The binder covered a surface made of a few β-strands, their neighbouring loops and a largely helical stretch near the target's C-terminus, where hydrophobic side chains lay among acidic ones. The target was a tlde1 domain-containing protein from Pseudomonadota, possibly one domain of it, and the design was a helical minibinder of 87 residues.

Target sequence: MAEIFFYIREGWLVVKHNKKTRKIRATSGRPPSMNDPRKTSLKNEGPIPVGTYLIKPSELSDPSSFYDVLRRLHGDWGDWRVSLRPLPSTDTLGRSGFFIHGGGTLGSAGCIDIGGGVSGNADTNYLKKIIKNSKSNIQLNVIESMNILWDALPDHLQNKQNRYA

Starting design: MKKLTKEERKERLNKIVEKYEKGKKVTNDDIPFMLGMAYAFALSPSKEDKKAAKRYVKIMKEQPENFRVAKLLYPDIAKRLLREVKK

Predicted complex (target, then binder):
Amino acid sequence: MAEIFFYIREGWLVVKHNKKTRKIRATSGRPPSMNDPRKTSLKNEGPIPVGTYLIKPSELSDPSSFYDVLRRLHGDWGDWRVSLRPLPSTDTLGRSGFFIHGGGTLGSAGCIDIGGGVSGNADTNYLKKIIKNSKSNIQLNVIESMNILWDALPDHLQNKQNRYA
Amino acid sequence: MKKLTKEERKERLNKIVEKYEKGKKVTNDDIPFMLGMAYAFALSPSKEDKKAAKRYVKIMKEQPENFRVAKLLYPDIAKRLLREVKK
């Protein structure tokens, strides 16, 4: 079973699946607000709000036809995309329309862009395969930073090996 | 990344407690931060700090989805904290 973490400030999407961890570079939000967790309230600009979202594998848009390949060459959202459906506990700050996708164009506000252009790369193909093959919904947990626990601890209690989820 | 001072950590914690007291939603940032603060308080020699750690554990347990995420992020610290507050 897979679980995904996105750390806004560091721009890391961390995929945990079958006791393996893979870090994928990712962005959310538009410049100048890209990857700035203080800007999540800015509609049409800021990163995806902090919270937990569901990925439904059946909603993966991964066109396989010649016609769909031509549409992707337009650069709308890269190789594939899927909706990120906020849990009721997630405060979306009045925003909606959240997706994770590859990028031929800088993503719309609130999307997680993992690059790879119209044809993808090793990282985007890895994540696509995990989503496509999942028999259950996948949780994607958005957090402001990898360091949030360590920001809370005084120096003598910090252990650098414990900074990763 | 600037290291927070002791006063800045206390201020951030107080804002989370205010959200809880006002019945406002806490976030995937709030509970992991409270987890770290509670752990530091649980290890303090101060009786008041140990009591505060127990209170923050109670608050976090009342936020089960956010606490689940915090425990996934920091499983070792969460386990040690829960053991410390049982004493």

Every structure and outcome described here came from a computational model, and none was measured in the laboratory. Each round made one substitution in the best design so far and was compared with that design.

## Round 1: F33M

The binder's Phe33, in its second helix, lay against the target's Ile148, Asp151 and Ala152. Replacing it with methionine was strongly disfavored by the calculation, and the substitution was dropped. The model could not place this binder reliably, leaving no contacts to interpret. A flexible chain may have been a poor stand-in for a broad, rigid ring.

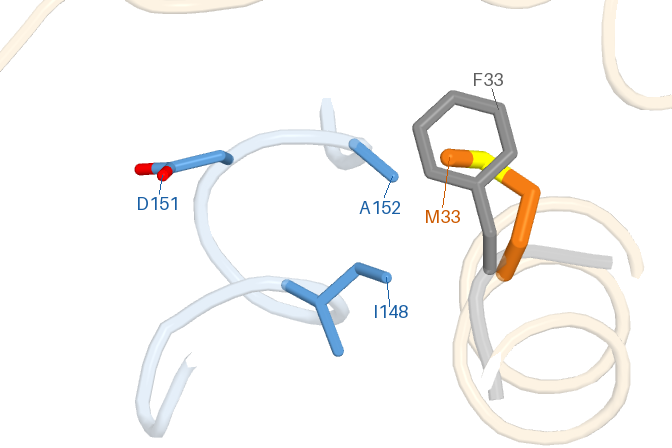
F33M beside the target's Ile148, Asp151 and Ala152, with the old side chain in gray, the new one in orange and target residues in blue. The close-ups each come from a single predicted structure, whose polar contacts are dashed; a bond that most other predictions lack is treated as absent in the text.

## Round 2: F33A

Alanine took the place of the same phenylalanine, cutting the side chain that spanned target residues 148, 151 and 152 to a methyl group. The modelled interaction got much weaker, and Phe33 stayed. Again no dependable arrangement emerged, which suggested that the ring helped to seat the binder.

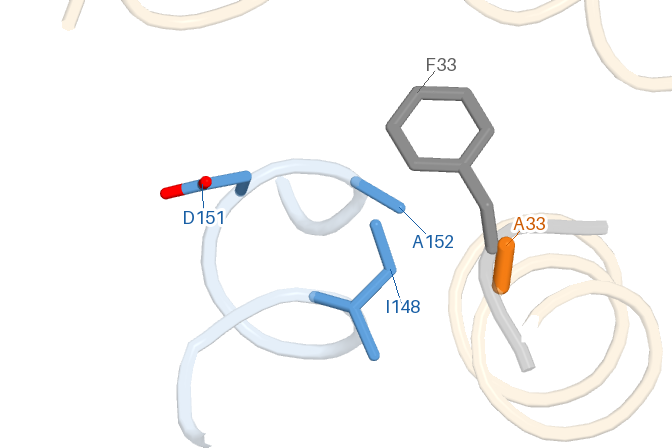
F33A near the target's Ile148, Asp151 and Ala152.

## Round 3: M37R

One helical turn along, the binder's Met37 touched the target's Ala152. Arginine here was predicted to be beneficial and was carried forward. It kept that contact and added a hydrogen bond to the Ala152 backbone, probably a useful anchor, and its positive charge may have suited the acidic surroundings. Elsewhere, the binder's Tyr39 reached the target's Leu157, while binder residues Leu35 and Tyr74 lost some contacts.

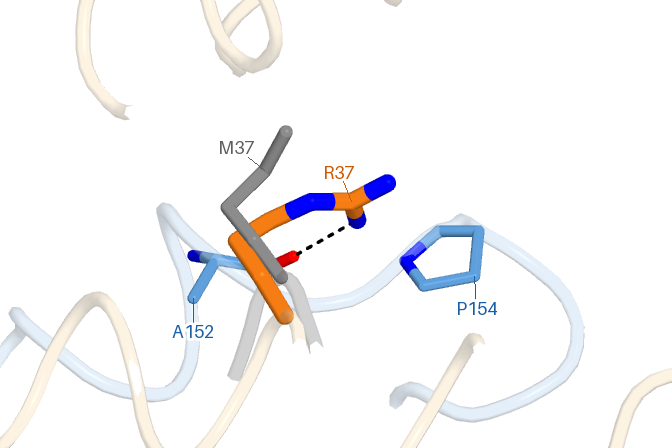
M37R with the target's Ala152 and Pro154.

## Round 4: D29S

Early in the second helix, the binder's Asp29 touched the target's Val50, Glu144 and Ile148. It hydrogen-bonded to the Glu144 backbone, but also held its negative charge near that glutamate's. With serine, the modelled interaction got stronger, giving a new best design so far. Ser29 retained the backbone bond and formed another to the Glu144 side chain. Exchanging repulsion for a neutral hydrogen-bond donor was the likely advantage.

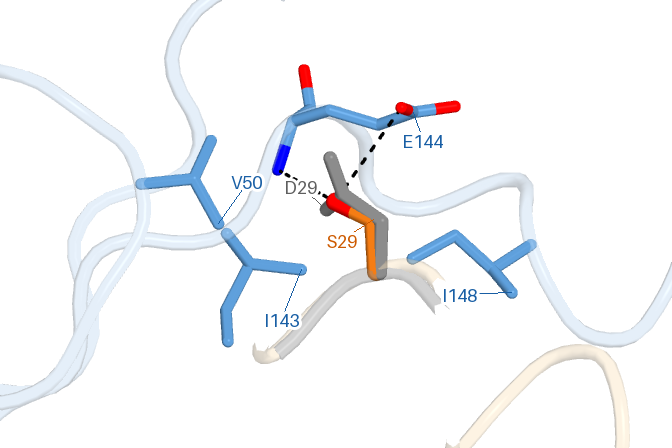
D29S among the target's Val50, Ile143, Glu144 and Ile148.

## Round 5: F33L

Leucine was put in place of the binder's Phe33, which still rested on the target's Ile148, Asp151 and Ala152. The change was predicted to be highly deleterious and was discarded. Leu33 reached only Ile148. Taken with methionine and alanine, this implied that hydrophobicity alone was insufficient and that the site needed the ring's reach and flat shape.

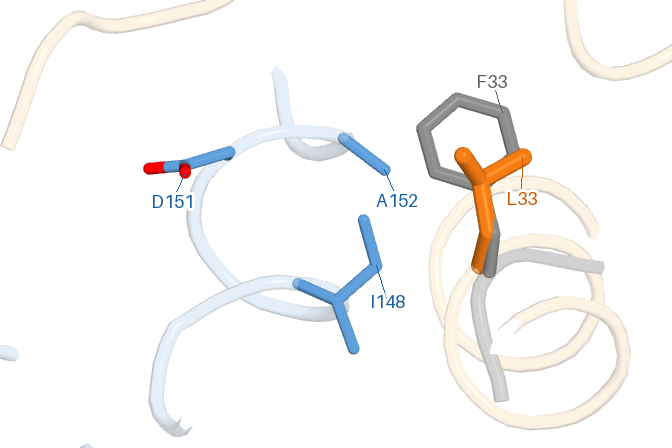
F33L alongside the target's Ile148, Asp151 and Ala152.

## Round 6: A40I

Farther along the second helix, the binder's Ala40 met the target's Pro154. The calculation disfavored isoleucine, so alanine remained. Ile40 touched Leu153 as well as Pro154, but the binder's Tyr39 and Leu43 both lost the target's Leu157. A stiff, β-branched side chain may have pushed this part of the helix away from its partner.

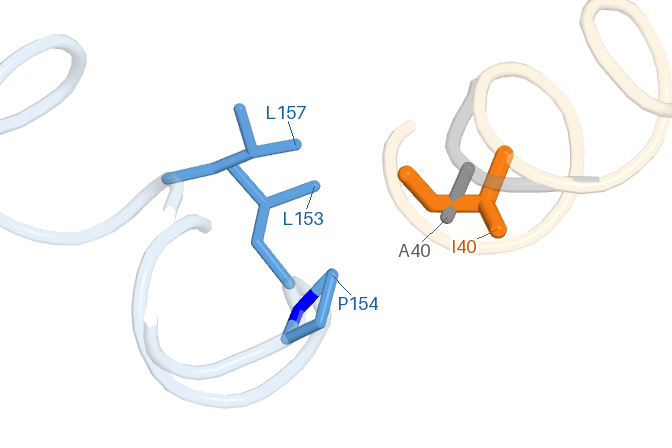
A40I with the target's Leu153, Pro154 and Leu157.

## Round 7: L72A

In the binder's fourth helix, Leu72 leaned on Phe5 in a target strand. Shortening it to alanine was predicted to be neutral, and the change was not adopted. Ala72 still touched Phe5, so the rest of the leucine apparently contributed little.

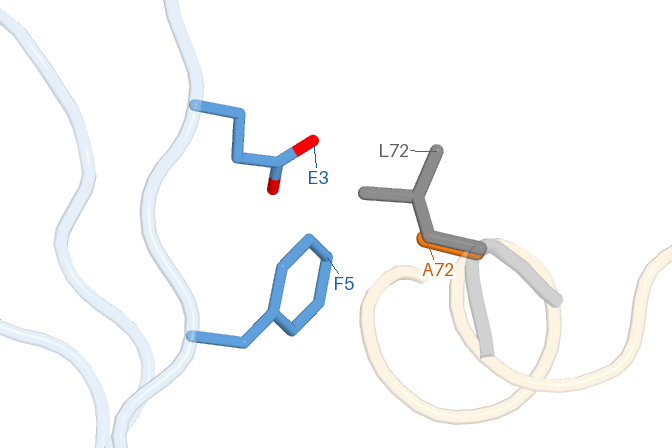
L72A near the target's Glu3 and Phe5.

## Round 8: R37D

The binder's Arg37, which touched the target's Ala152 and hydrogen-bonded to its backbone, became aspartate. This was heavily disfavored by the calculation, and arginine was retained. No trustworthy placement of the binder was found. Aspartate lacked both the length of methionine or arginine and the latter's hydrogen-bond donors, and it may have been repelled by the target's Asp151 and Asp155.

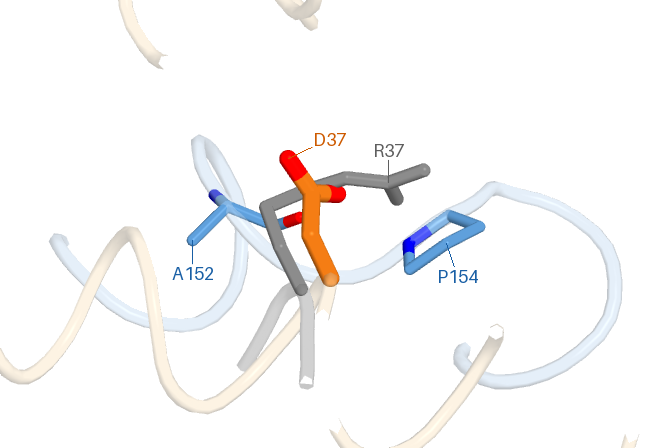
R37D beside the target's Ala152 and Pro154.

## Round 9: K25P

From a binder loop, Lys25 hydrogen-bonded to the backbone of the target's Pro88 and Thr90 and touched Asp91. Proline left the modelled interaction essentially unchanged and was not kept. Pro25 only grazed the target's Ser89, and the binder's Ser29 lost its bond to the Glu144 side chain. The lysine's bonds were perhaps worth little because they competed with water, or were offset by small gains elsewhere.

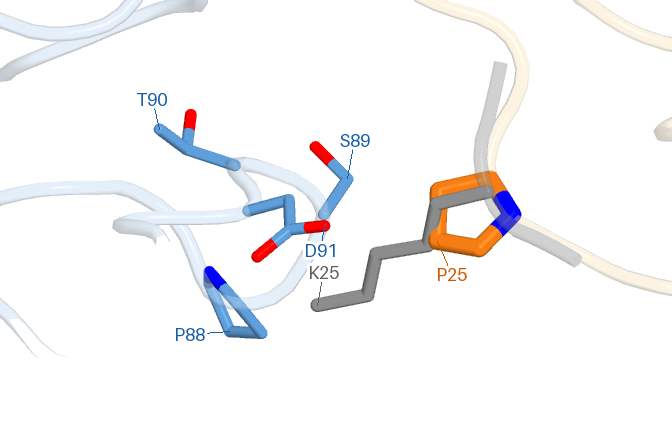
K25P by the target's Pro88, Ser89, Thr90 and Asp91.

## Round 10: P32I

The binder's Pro32 sat within the second helix, against the target's Ile148. Isoleucine was strongly favored by the calculation and became part of the best design so far. It contacted both Ile148 and Leu149, probably burying more of this hydrophobic patch, and removing proline may also have steadied the helix. Nearby, the binder's Asn28 gave up hydrogen bonds to the target's Gly51 and Thr52 for one to the Val142 backbone.

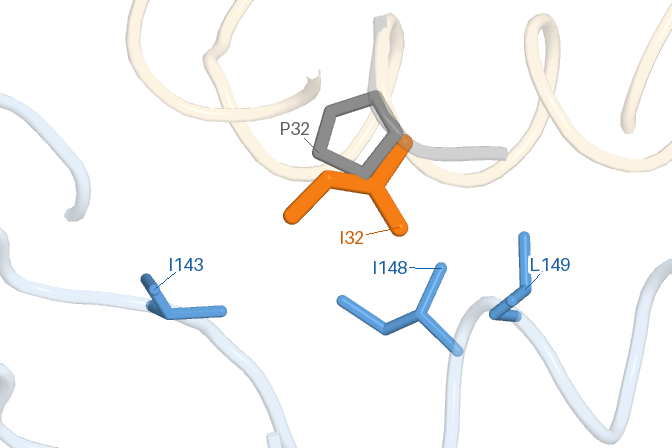
P32I with the target's Ile143, Ile148 and Leu149.

## Round 11: K3Y

Near the binder's N-terminus, Lys3 formed a salt bridge with the target's Asp155. Tyrosine made no appreciable difference to predicted binding, so lysine stayed. Tyr3 lay instead against the target's Gln158, Lys160 and Arg163. Either the new contacts made up for the salt bridge, or neither mattered much at this edge.

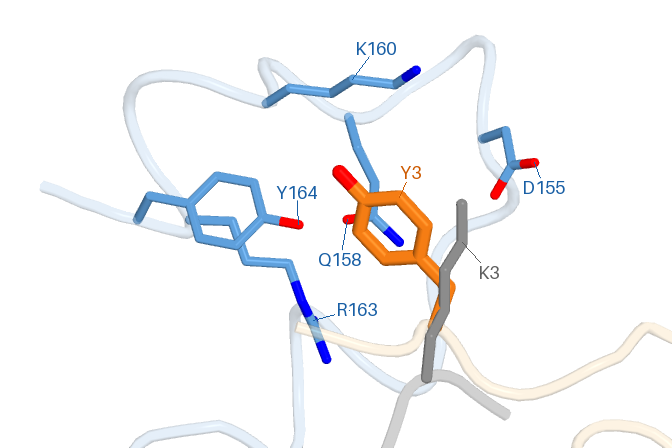
K3Y among the target's Asp155, Gln158, Lys160, Arg163 and Tyr164.

## Round 12: M1D

The binder's first residue, Met1, touched the target's Asn147. Aspartate was neither favored nor disfavored by the calculation and was set aside. Asp1 made a salt bridge with the target's Arg163, but an ion pair at a presumably mobile, solvated chain end may have offered little net gain.

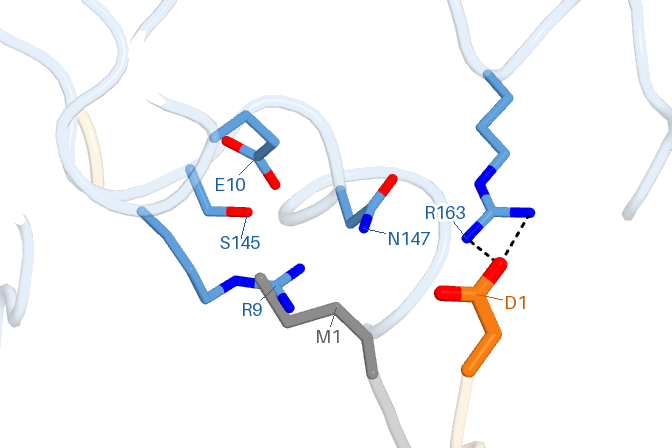
M1D near the target's Arg9, Asn147 and Arg163.

## Round 13: E65D

Glu65, in the binder's fourth helix, touched the target's Leu87. With the shorter aspartate, the modelled interaction held about level, and glutamate was kept. Asp65 hydrogen-bonded to the target's Ser89 instead, apparently trading one modest loop contact for another.

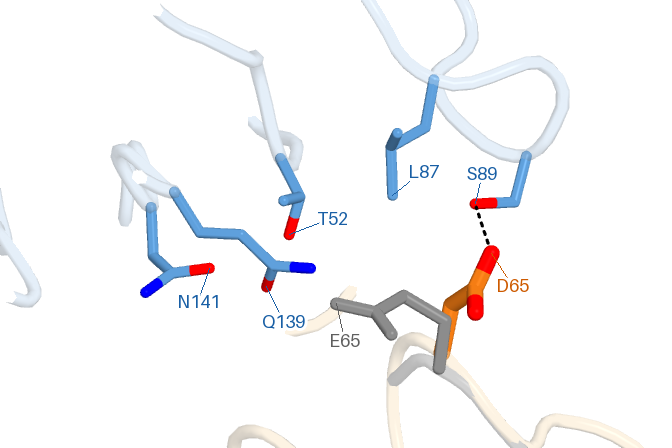
E65D with the target's Thr52, Leu87, Ser89, Gln139 and Asn141.

## Round 14: A40E

The binder's Ala40, next to the target's Pro154, was changed to glutamate. The prediction was neutral, and the design kept alanine. Glu40 touched Pro154 and Leu157 without displacing the binder's Tyr39 or Leu43. Size alone therefore seemed not to explain the isoleucine result, since this longer but more flexible side chain was accommodated.

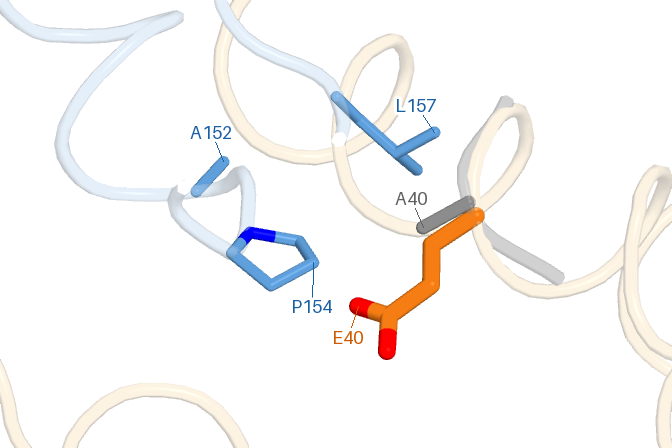
A40E beside the target's Ala152, Pro154 and Leu157.

## Round 15: M1H

Histidine replaced the binder's Met1, whose contact was with the target's Asn147. It too was predicted to be neutral and was not carried forward. His1 preserved that contact and hydrogen-bonded to the target's Asp151. As with aspartate, an extra polar interaction at the terminus seemed to count for little.

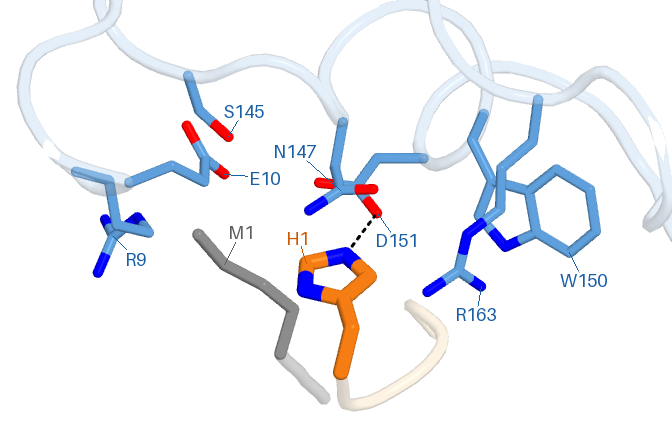
M1H near the target's Asn147, Trp150, Asp151 and Arg163.

## The resulting design

The best design overall carried D29S+P32I+M37R, all in the second helix. The calculation favored it over the starting design by a large margin and modelled its interface with confidence.

Final design: MKKLTKEERKERLNKIVEKYEKGKKVTNSDIIFMLGRAYAFALSPSKEDKKAAKRYVKIMKEQPENFRVAKLLYPDIAKRLLREVKK

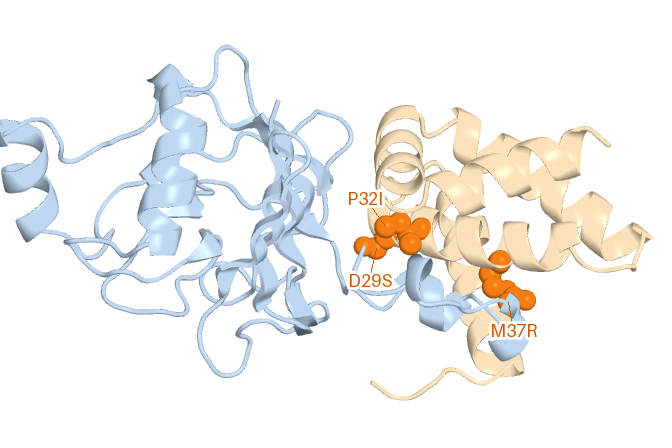
The whole final complex, with the target in pale blue, the binder in pale orange and the side chains that differ from the start as orange spheres.

## What the target wanted

The predictions favored a binder whose second helix fitted closely against the target from Glu144 to Ala152. They called for phenylalanine at binder position 33, across Ile148, Asp151 and Ala152, though no other aromatic residue was tried. At 32 they favored a larger hydrophobic side chain, isoleucine, reaching both Ile148 and Leu149. On either side they preferred a small neutral donor at 29, facing Glu144, and a long, positively charged donor at 37, able to reach the Ala152 backbone.

The calculation argued against aliphatic replacements for Phe33, against aspartate at 29 or 37, and against proline at 32. At binder position 40 it accepted alanine or glutamate but disfavored isoleucine, which cost contacts with the target's Leu157.

Binder positions 1, 3, 25, 65 and 72 tolerated the substitutions tried, and new hydrogen bonds or salt bridges at these outlying sites brought no predicted gain. Other contacts, including binder Arg12 with target Glu144, Arg68 with Glu3 and Ile77 with Leu149, were never tested by substitution, so their importance remained unknown.